# Fitting a nanobody to a phage-associated protein

How can a binder grip a helical surface where greasy side chains lie among charged ones? Burying nonpolar groups is favorable, but polar groups that lose their water need new partners. Here a nanobody (VHH) faces that problem on a phage-associated protein from Gammaproteobacteria.

Target: MANLTIEYGSLFRKEFANFPVKDQDAIVEFVEHIQNFGFTNLEGRNKSSDNVHKNDPHFAQKVKYARENHLWHYHIGILAFDLSKPFGDRTSEYVLHYQRVSDRVKIVDYSAHPPFNLPTASYLR

Starting nanobody: EVQLVESGGGLVQPGGSLRLSCAASGFAFEFYGMSWVRQAPGKGLEWVSYISNFEGNTNYADSVKGRFTISRDNSKNTLYLQMNSLRAEDTASYYCARISILSGYFDVWGQGTLVTVSS

Nothing was tested at the bench; all structures and binding effects are model predictions. Residues are numbered sequentially along each chain, not by an antibody scheme. Every swap is in the binder, whose binding loops are CDR1, CDR2 and CDR3. Each variant is built on and compared with the running best, initially the starting nanobody.

## A28->Q

Problem: A28 in CDR1 rests against target E32 and hydrogen-bonds to it through the backbone. Does A28->Q outperform the running best?

Solution: No, it is predicted to underperform badly and is dropped. The model finds no reliable pose, perhaps because glutamine needs more room than this close approach allows.

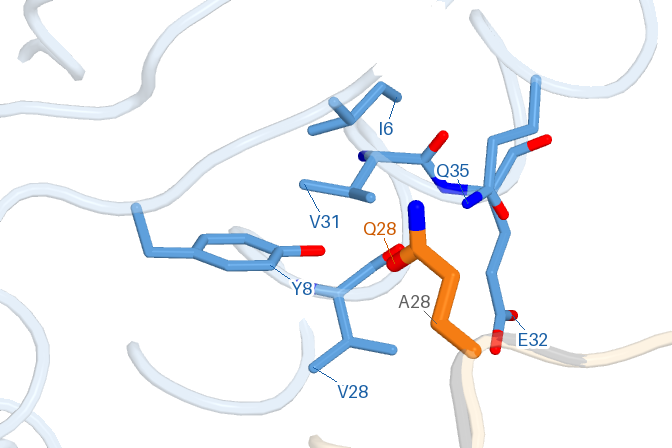
A28->Q overlaid on the earlier pose near target V28, V31, E32 and Q35, with the old side chain gray, the new one orange and target residues blue. In every panel, a dashed line is a polar contact in that particular model; the text goes by what most predictions agree on, which may be fewer bonds.

## G33->D, N57->K, S100->L

Problem: G33 (CDR1), N57 (CDR2) and S100 (CDR3) have no lasting contact with the target. If we introduce these swaps, should binding improve?

Solution: No, expect a steep decline, with no dependable pose. Contacts do not explain it, though any of the three might disturb loop shape.

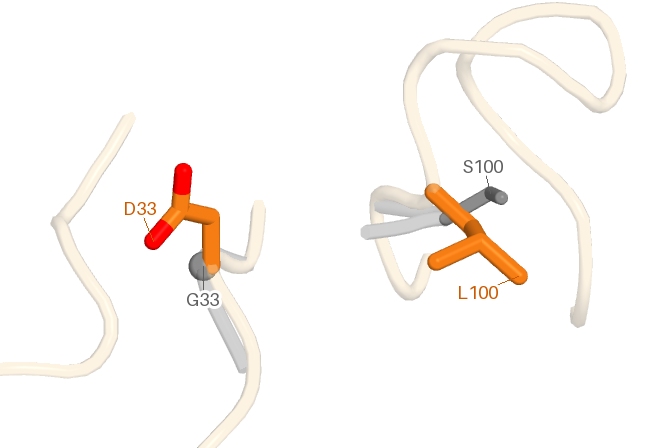
S100->L and G33->D overlaid on the earlier pose, with no target residue close enough to draw.

## F27->R, E30->I

Problem: In CDR1, F27 grazes target E32, while E30 lies against target Y8 and forms a salt bridge with target R13. What would you anticipate from these swaps?

Solution: A predicted improvement, and both carry forward. R27 packs against target E32 and Q35 and hydrogen-bonds to N36, while I30 keeps the contact with target Y8. The salt bridge goes, as does binder A28's backbone bond. Arginine's reach or isoleucine's nonpolar surface may outweigh those losses.

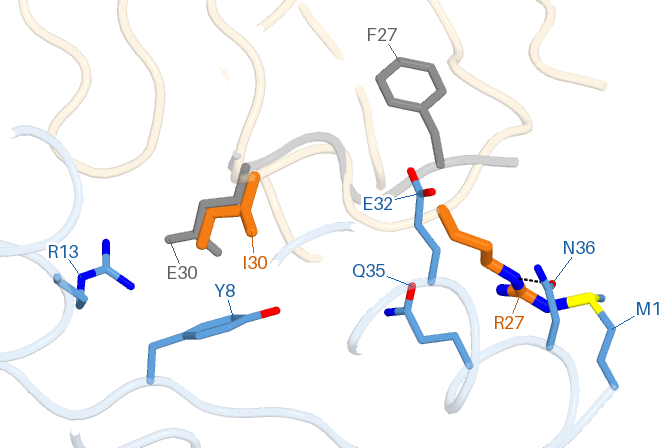
F27->R and E30->I with target Y8, R13, E32, Q35 and N36.

## N53->F

Problem: N53 in CDR2 only brushes target F16. Is N53->F predicted to strengthen or weaken binding?

Solution: It is predicted to strengthen it, and joins the running best. F53 lies against target F16 and A17, probably covering a nonpolar patch that the short, polar asparagine left exposed.

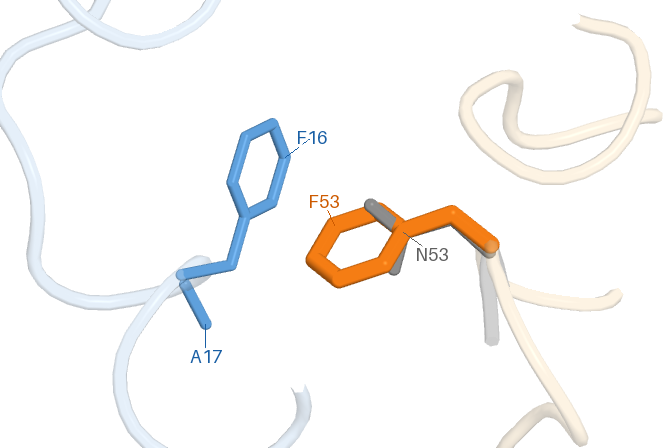
N53->F with target F16 and A17.

## F31->V, Y32->R, F53->L

Problem: In CDR1, F31 nestles among target Y8, F16, I27, V28 and V31, and Y32 touches target V28 and hydrogen-bonds to E32. Binder F53 covers target F16 and A17. What outcome is expected from these swaps?

Solution: Binding is likely much impaired, and no credible pose emerges. Three rings disappear together, plausibly leaving gaps, but none can be blamed individually.

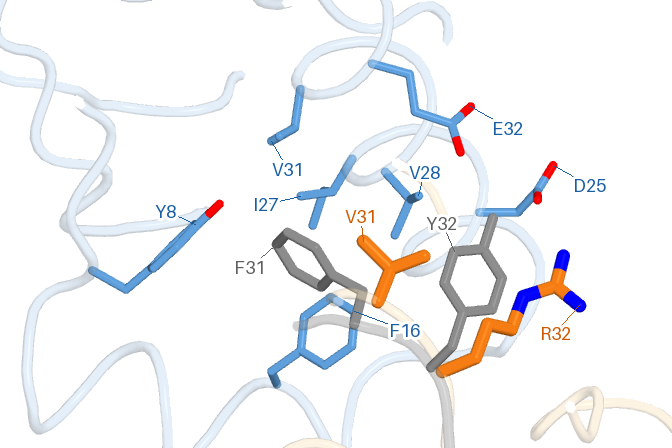
F31->V and Y32->R overlaid on the earlier pose near target Y8, F16, V28, V31 and E32.

## R27->L

Problem: R27 leans on target E32 and Q35 and hydrogen-bonds to N36. Should I expect R27->L to boost binding?

Solution: No, expect little change, so R27 stays. Leucine keeps the packing against target E32 and Q35 without the hydrogen bond, suggesting that neither this bond nor the positive charge is essential.

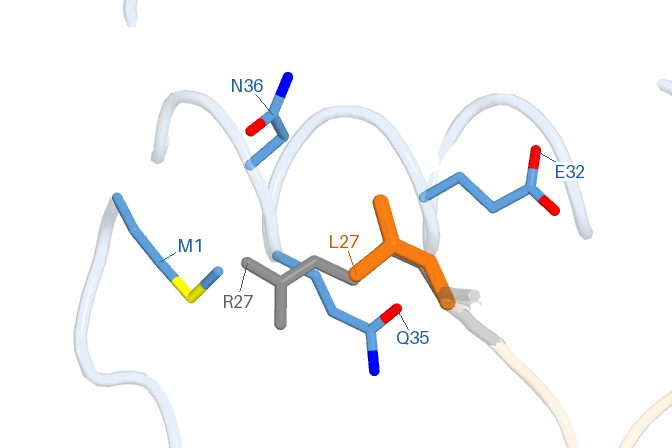
R27->L with target M1, E32, Q35 and N36.

## F53->D

Problem: F53 sits on target F16 and A17. Is it correct that F53->D outperforms the running best?

Solution: Incorrect; it is predicted to fall far short, with no trustworthy pose. Aspartate probably both uncovers the nonpolar patch and brings a charge that neither target side chain can satisfy.

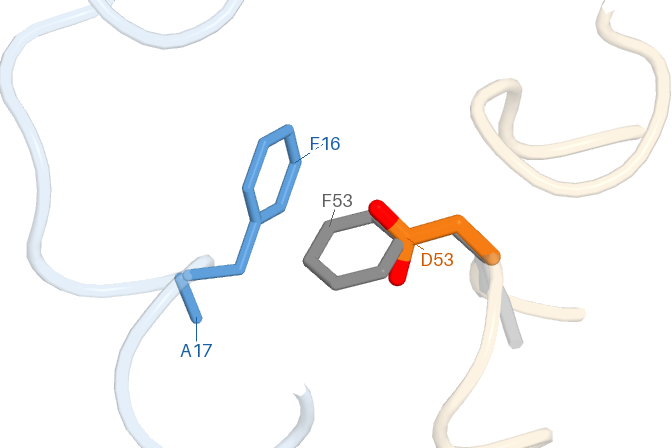
F53->D overlaid on the earlier pose beside target F16 and A17.

## R27->N, F54->L

Problem: R27 contacts target E32, Q35 and N36, and F54 in CDR2 packs against target Y8, R13 and F16. Should these swaps improve binding?

Solution: No, expect a large decline. N27 retains only target Q35, while L54 loses target Y8 and just skims R13 and F16. Both replacements seem too small, though their effects cannot be separated.

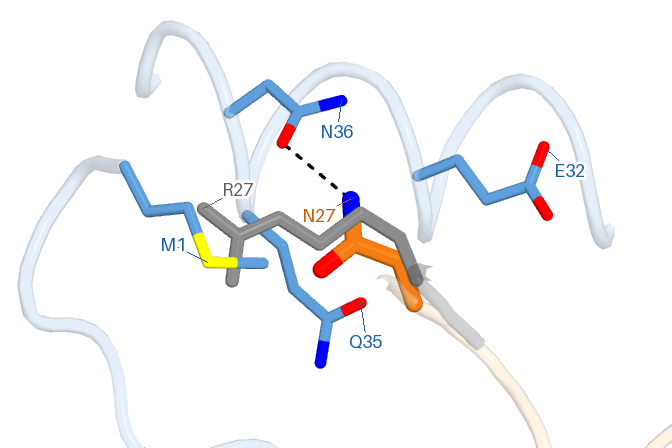
R27->N with target M1, E32, Q35 and N36.

## E55->F

Problem: E55 in CDR2 forms a salt bridge with target R13. What would you anticipate from E55->F?

Solution: A sharp predicted decline, without a reliable pose. Phenylalanine cannot supply the negative charge that complements arginine, and its bulk may also fit poorly.

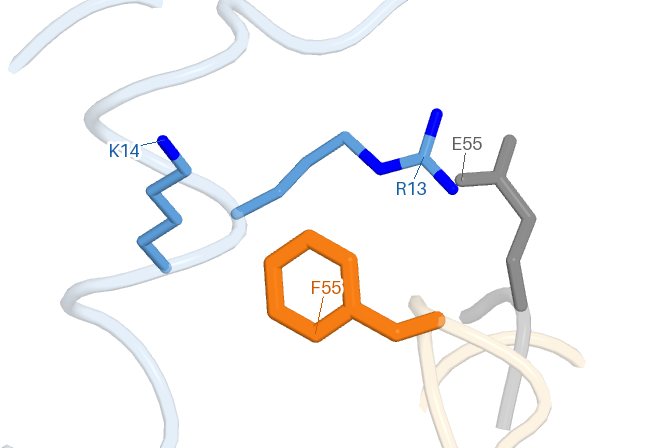
E55->F with target R13 and K14.

## F31->L

Problem: F31 touches target Y8, F16, I27, V28 and V31. Is F31->L predicted to strengthen or weaken binding?

Solution: It is predicted to strengthen it, and carries forward. L31 keeps all those partners except target I27. The lost contact does not explain a gain, but a smaller, more flexible nonpolar side chain may settle in more comfortably.

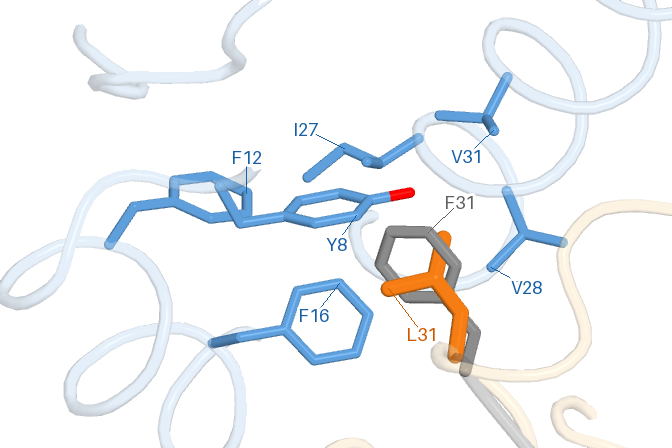
F31->L with target Y8, F16, I27, V28 and V31.

## R27->N, E55->G

Problem: R27 now packs against target E32 and Q35, hydrogen-bonding to the Q35 backbone and to N36. Binder E55 only grazes target R13 in this model. What outcome is expected from these swaps?

Solution: Binding is likely far weaker, with no convincing pose. Asparagine shortens the reach of position 27, and glycine removes a charge and may loosen CDR2. Either could be responsible.

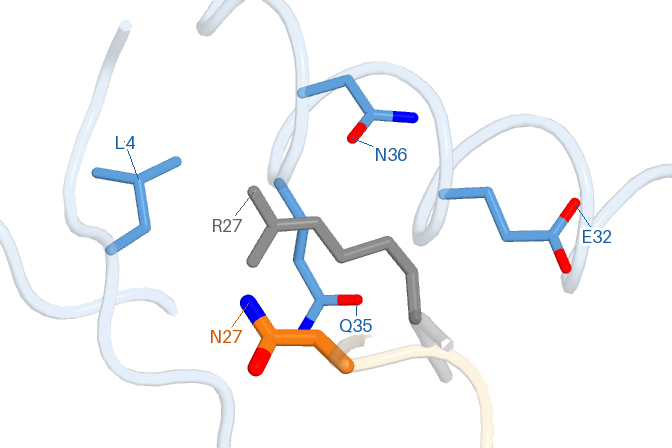
R27->N overlaid on the earlier pose near target E32, Q35 and N36.

## L31->W, F53->V, L102->N

Problem: L31 contacts target Y8, F16, V28 and V31, F53 covers target F16 and A17, and L102 in CDR3 rests on target K22 and D25. Should I expect a boost from these swaps?

Solution: No, expect a severe decline, with no dependable pose. Tryptophan may crowd its site while valine and asparagine give up nonpolar surface, but the cause is not isolated.

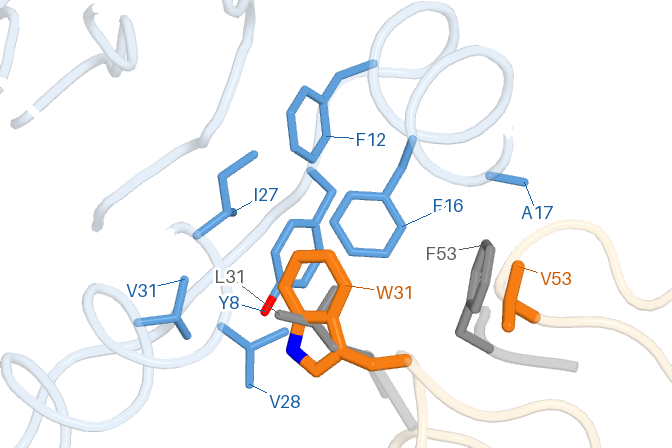
L31->W and F53->V with target Y8, F16, A17, V28 and V31.

## G26->M, R27->L, Y105->T

Problem: G26 (CDR1) and Y105 (CDR3) make no persistent target contact, while R27 engages target E32, Q35 and N36. Does this variant outperform the running best?

Solution: Yes, it is predicted to do so by a wide margin, and all three swaps carry forward. L27 packs against target M1, E32, Q35 and N36. Binder E55 regains its salt bridge to target R13, and binder A28 leaves target E32.

M26 and T105 remain out of steady contact. Since R27->L alone changed little in an earlier design, the gain may involve indirect effects on the loops, and no single swap earns the credit.

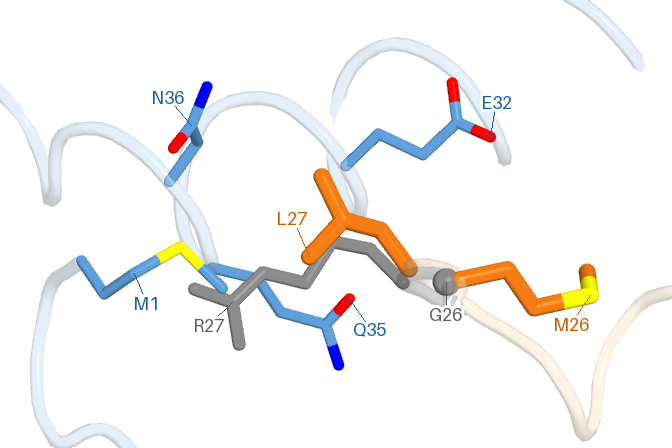
R27->L and G26->M with target M1, E32, Q35 and N36.

## F53->N, I101->S

Problem: F53 covers target F16 and A17, and I101 in CDR3 packs against target Q24, D25 and V28. If we introduce these swaps, should binding improve?

Solution: No, expect a large decline. N53 only brushes target F16, and S101 skims target V21, Q24 and D25. Binder L102 loses target K22, and binder A28 trades target V31 for E32. Reverting position 53 undoes an earlier gain, so serine's share is uncertain.

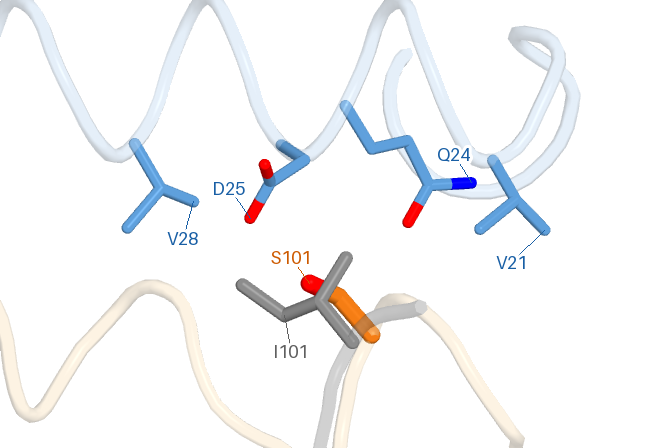
I101->S with target V21, Q24, D25 and V28.

## L31->Y, F53->D, I101->E

Problem: L31 sits among target Y8, F16, V28 and V31, F53 on target F16 and A17, and I101 on target Q24, D25 and V28. What would you anticipate from these swaps?

Solution: A steep predicted decline, with no credible pose. F53->D was already damaging alone and may suffice. Tyrosine could add crowding, and glutamate could repel target D25.

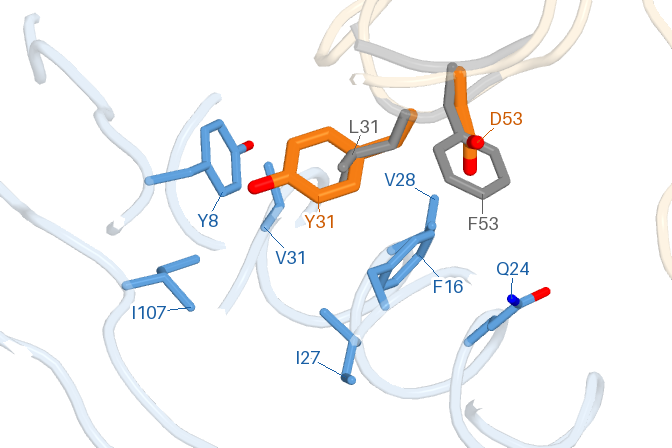
L31->Y and F53->D overlaid on the earlier pose near target Y8, F16, V28 and V31.

## I30->E, I101->S

Problem: I30 touches target Y8, and I101 touches target Q24, D25 and V28. Are these swaps predicted to strengthen or weaken binding?

Solution: They are predicted to weaken it greatly. E30 still meets target Y8 but does not recover its original salt bridge. S101 exchanges its packing for a hydrogen bond to target D25, and binder L102 loses target K22. One polar bond apparently cannot repay the loss of two isoleucines.

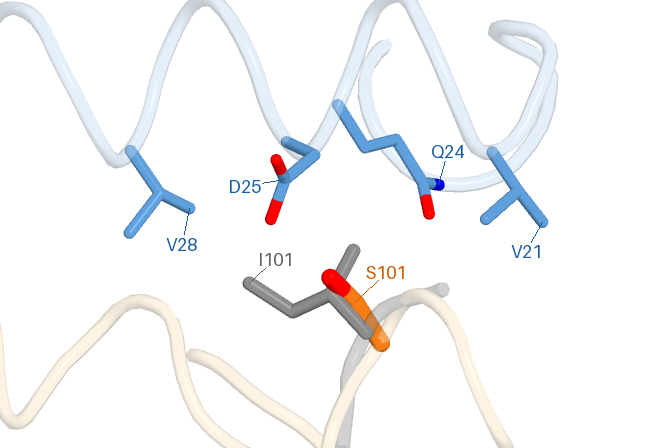
I101->S with target V21, Q24, D25 and V28.

## I30->L

Problem: I30 lies against target Y8. What outcome is expected from I30->L?

Solution: Binding is likely much impaired, so I30 stays. The nanobody takes a different pose, with L30 against target V28 and V31 instead. Since the two residues are isomers, shape is the likely issue: isoleucine branches nearer the backbone and may hold this arrangement better.

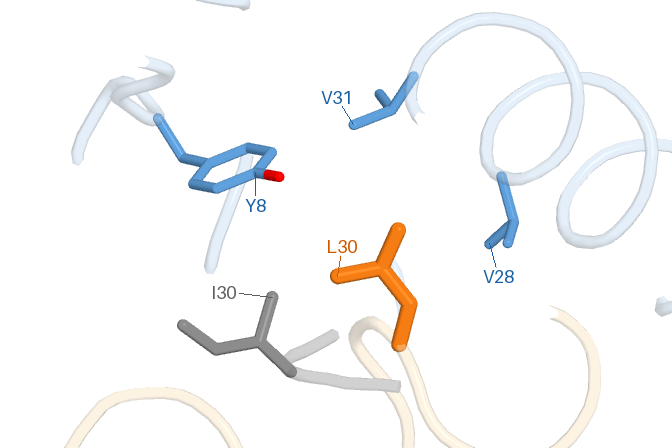
I30->L with target Y8, V28 and V31, the old binder overlaid on the new pose.

## What the target wants

The overall best differs from the start by G26->M, F27->L, E30->I, F31->L, N53->F and Y105->T. It is predicted to bind far better, with a confidently modelled interface.

Final nanobody: EVQLVESGGGLVQPGGSLRLSCAASMLAFILYGMSWVRQAPGKGLEWVSYISFFEGNTNYADSVKGRFTISRDNSKNTLYLQMNSLRAEDTASYYCARISILSGTFDVWGQGTLVTVSS

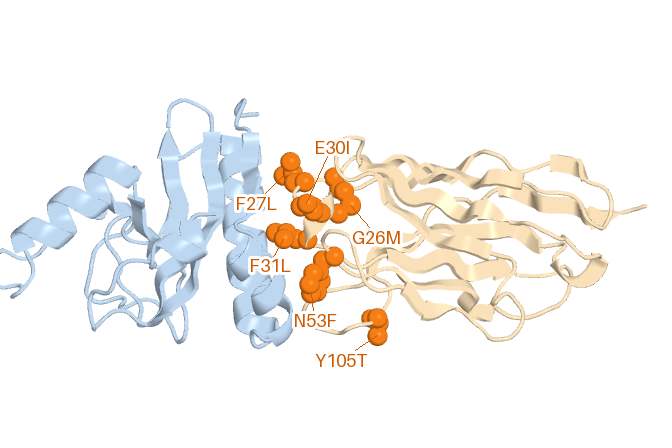
The whole final complex, with the target pale blue, the binder pale orange and side chains that differ from the start as orange spheres.

The predictions favor well-fitted nonpolar side chains over target Y8, F16, A17, V28 and V31. In the binder, that means isoleucine at 30, leucine at 31 and phenylalanine at 53. F54 and I101 also pack against the target, though they were changed only alongside other swaps.

Around this core, binder position 27 appears to need enough bulk to meet target E32 and Q35, which leucine or arginine provides. Position 28 favors staying small, with its backbone bonded to target Q35. Binder Y32 hydrogen-bonds to target E32, E55 pairs with target R13, and L102 rests on target K22 and D25. M26 and T105 belong to the favored design, but their roles are unresolved.

The predictions argue against glutamine at 28, leucine at 30, aspartate or asparagine at 53, and phenylalanine at 55. Asparagine at 27, serine at 101 and tryptophan or tyrosine at 31 are also suspect, although each was tried only in combination.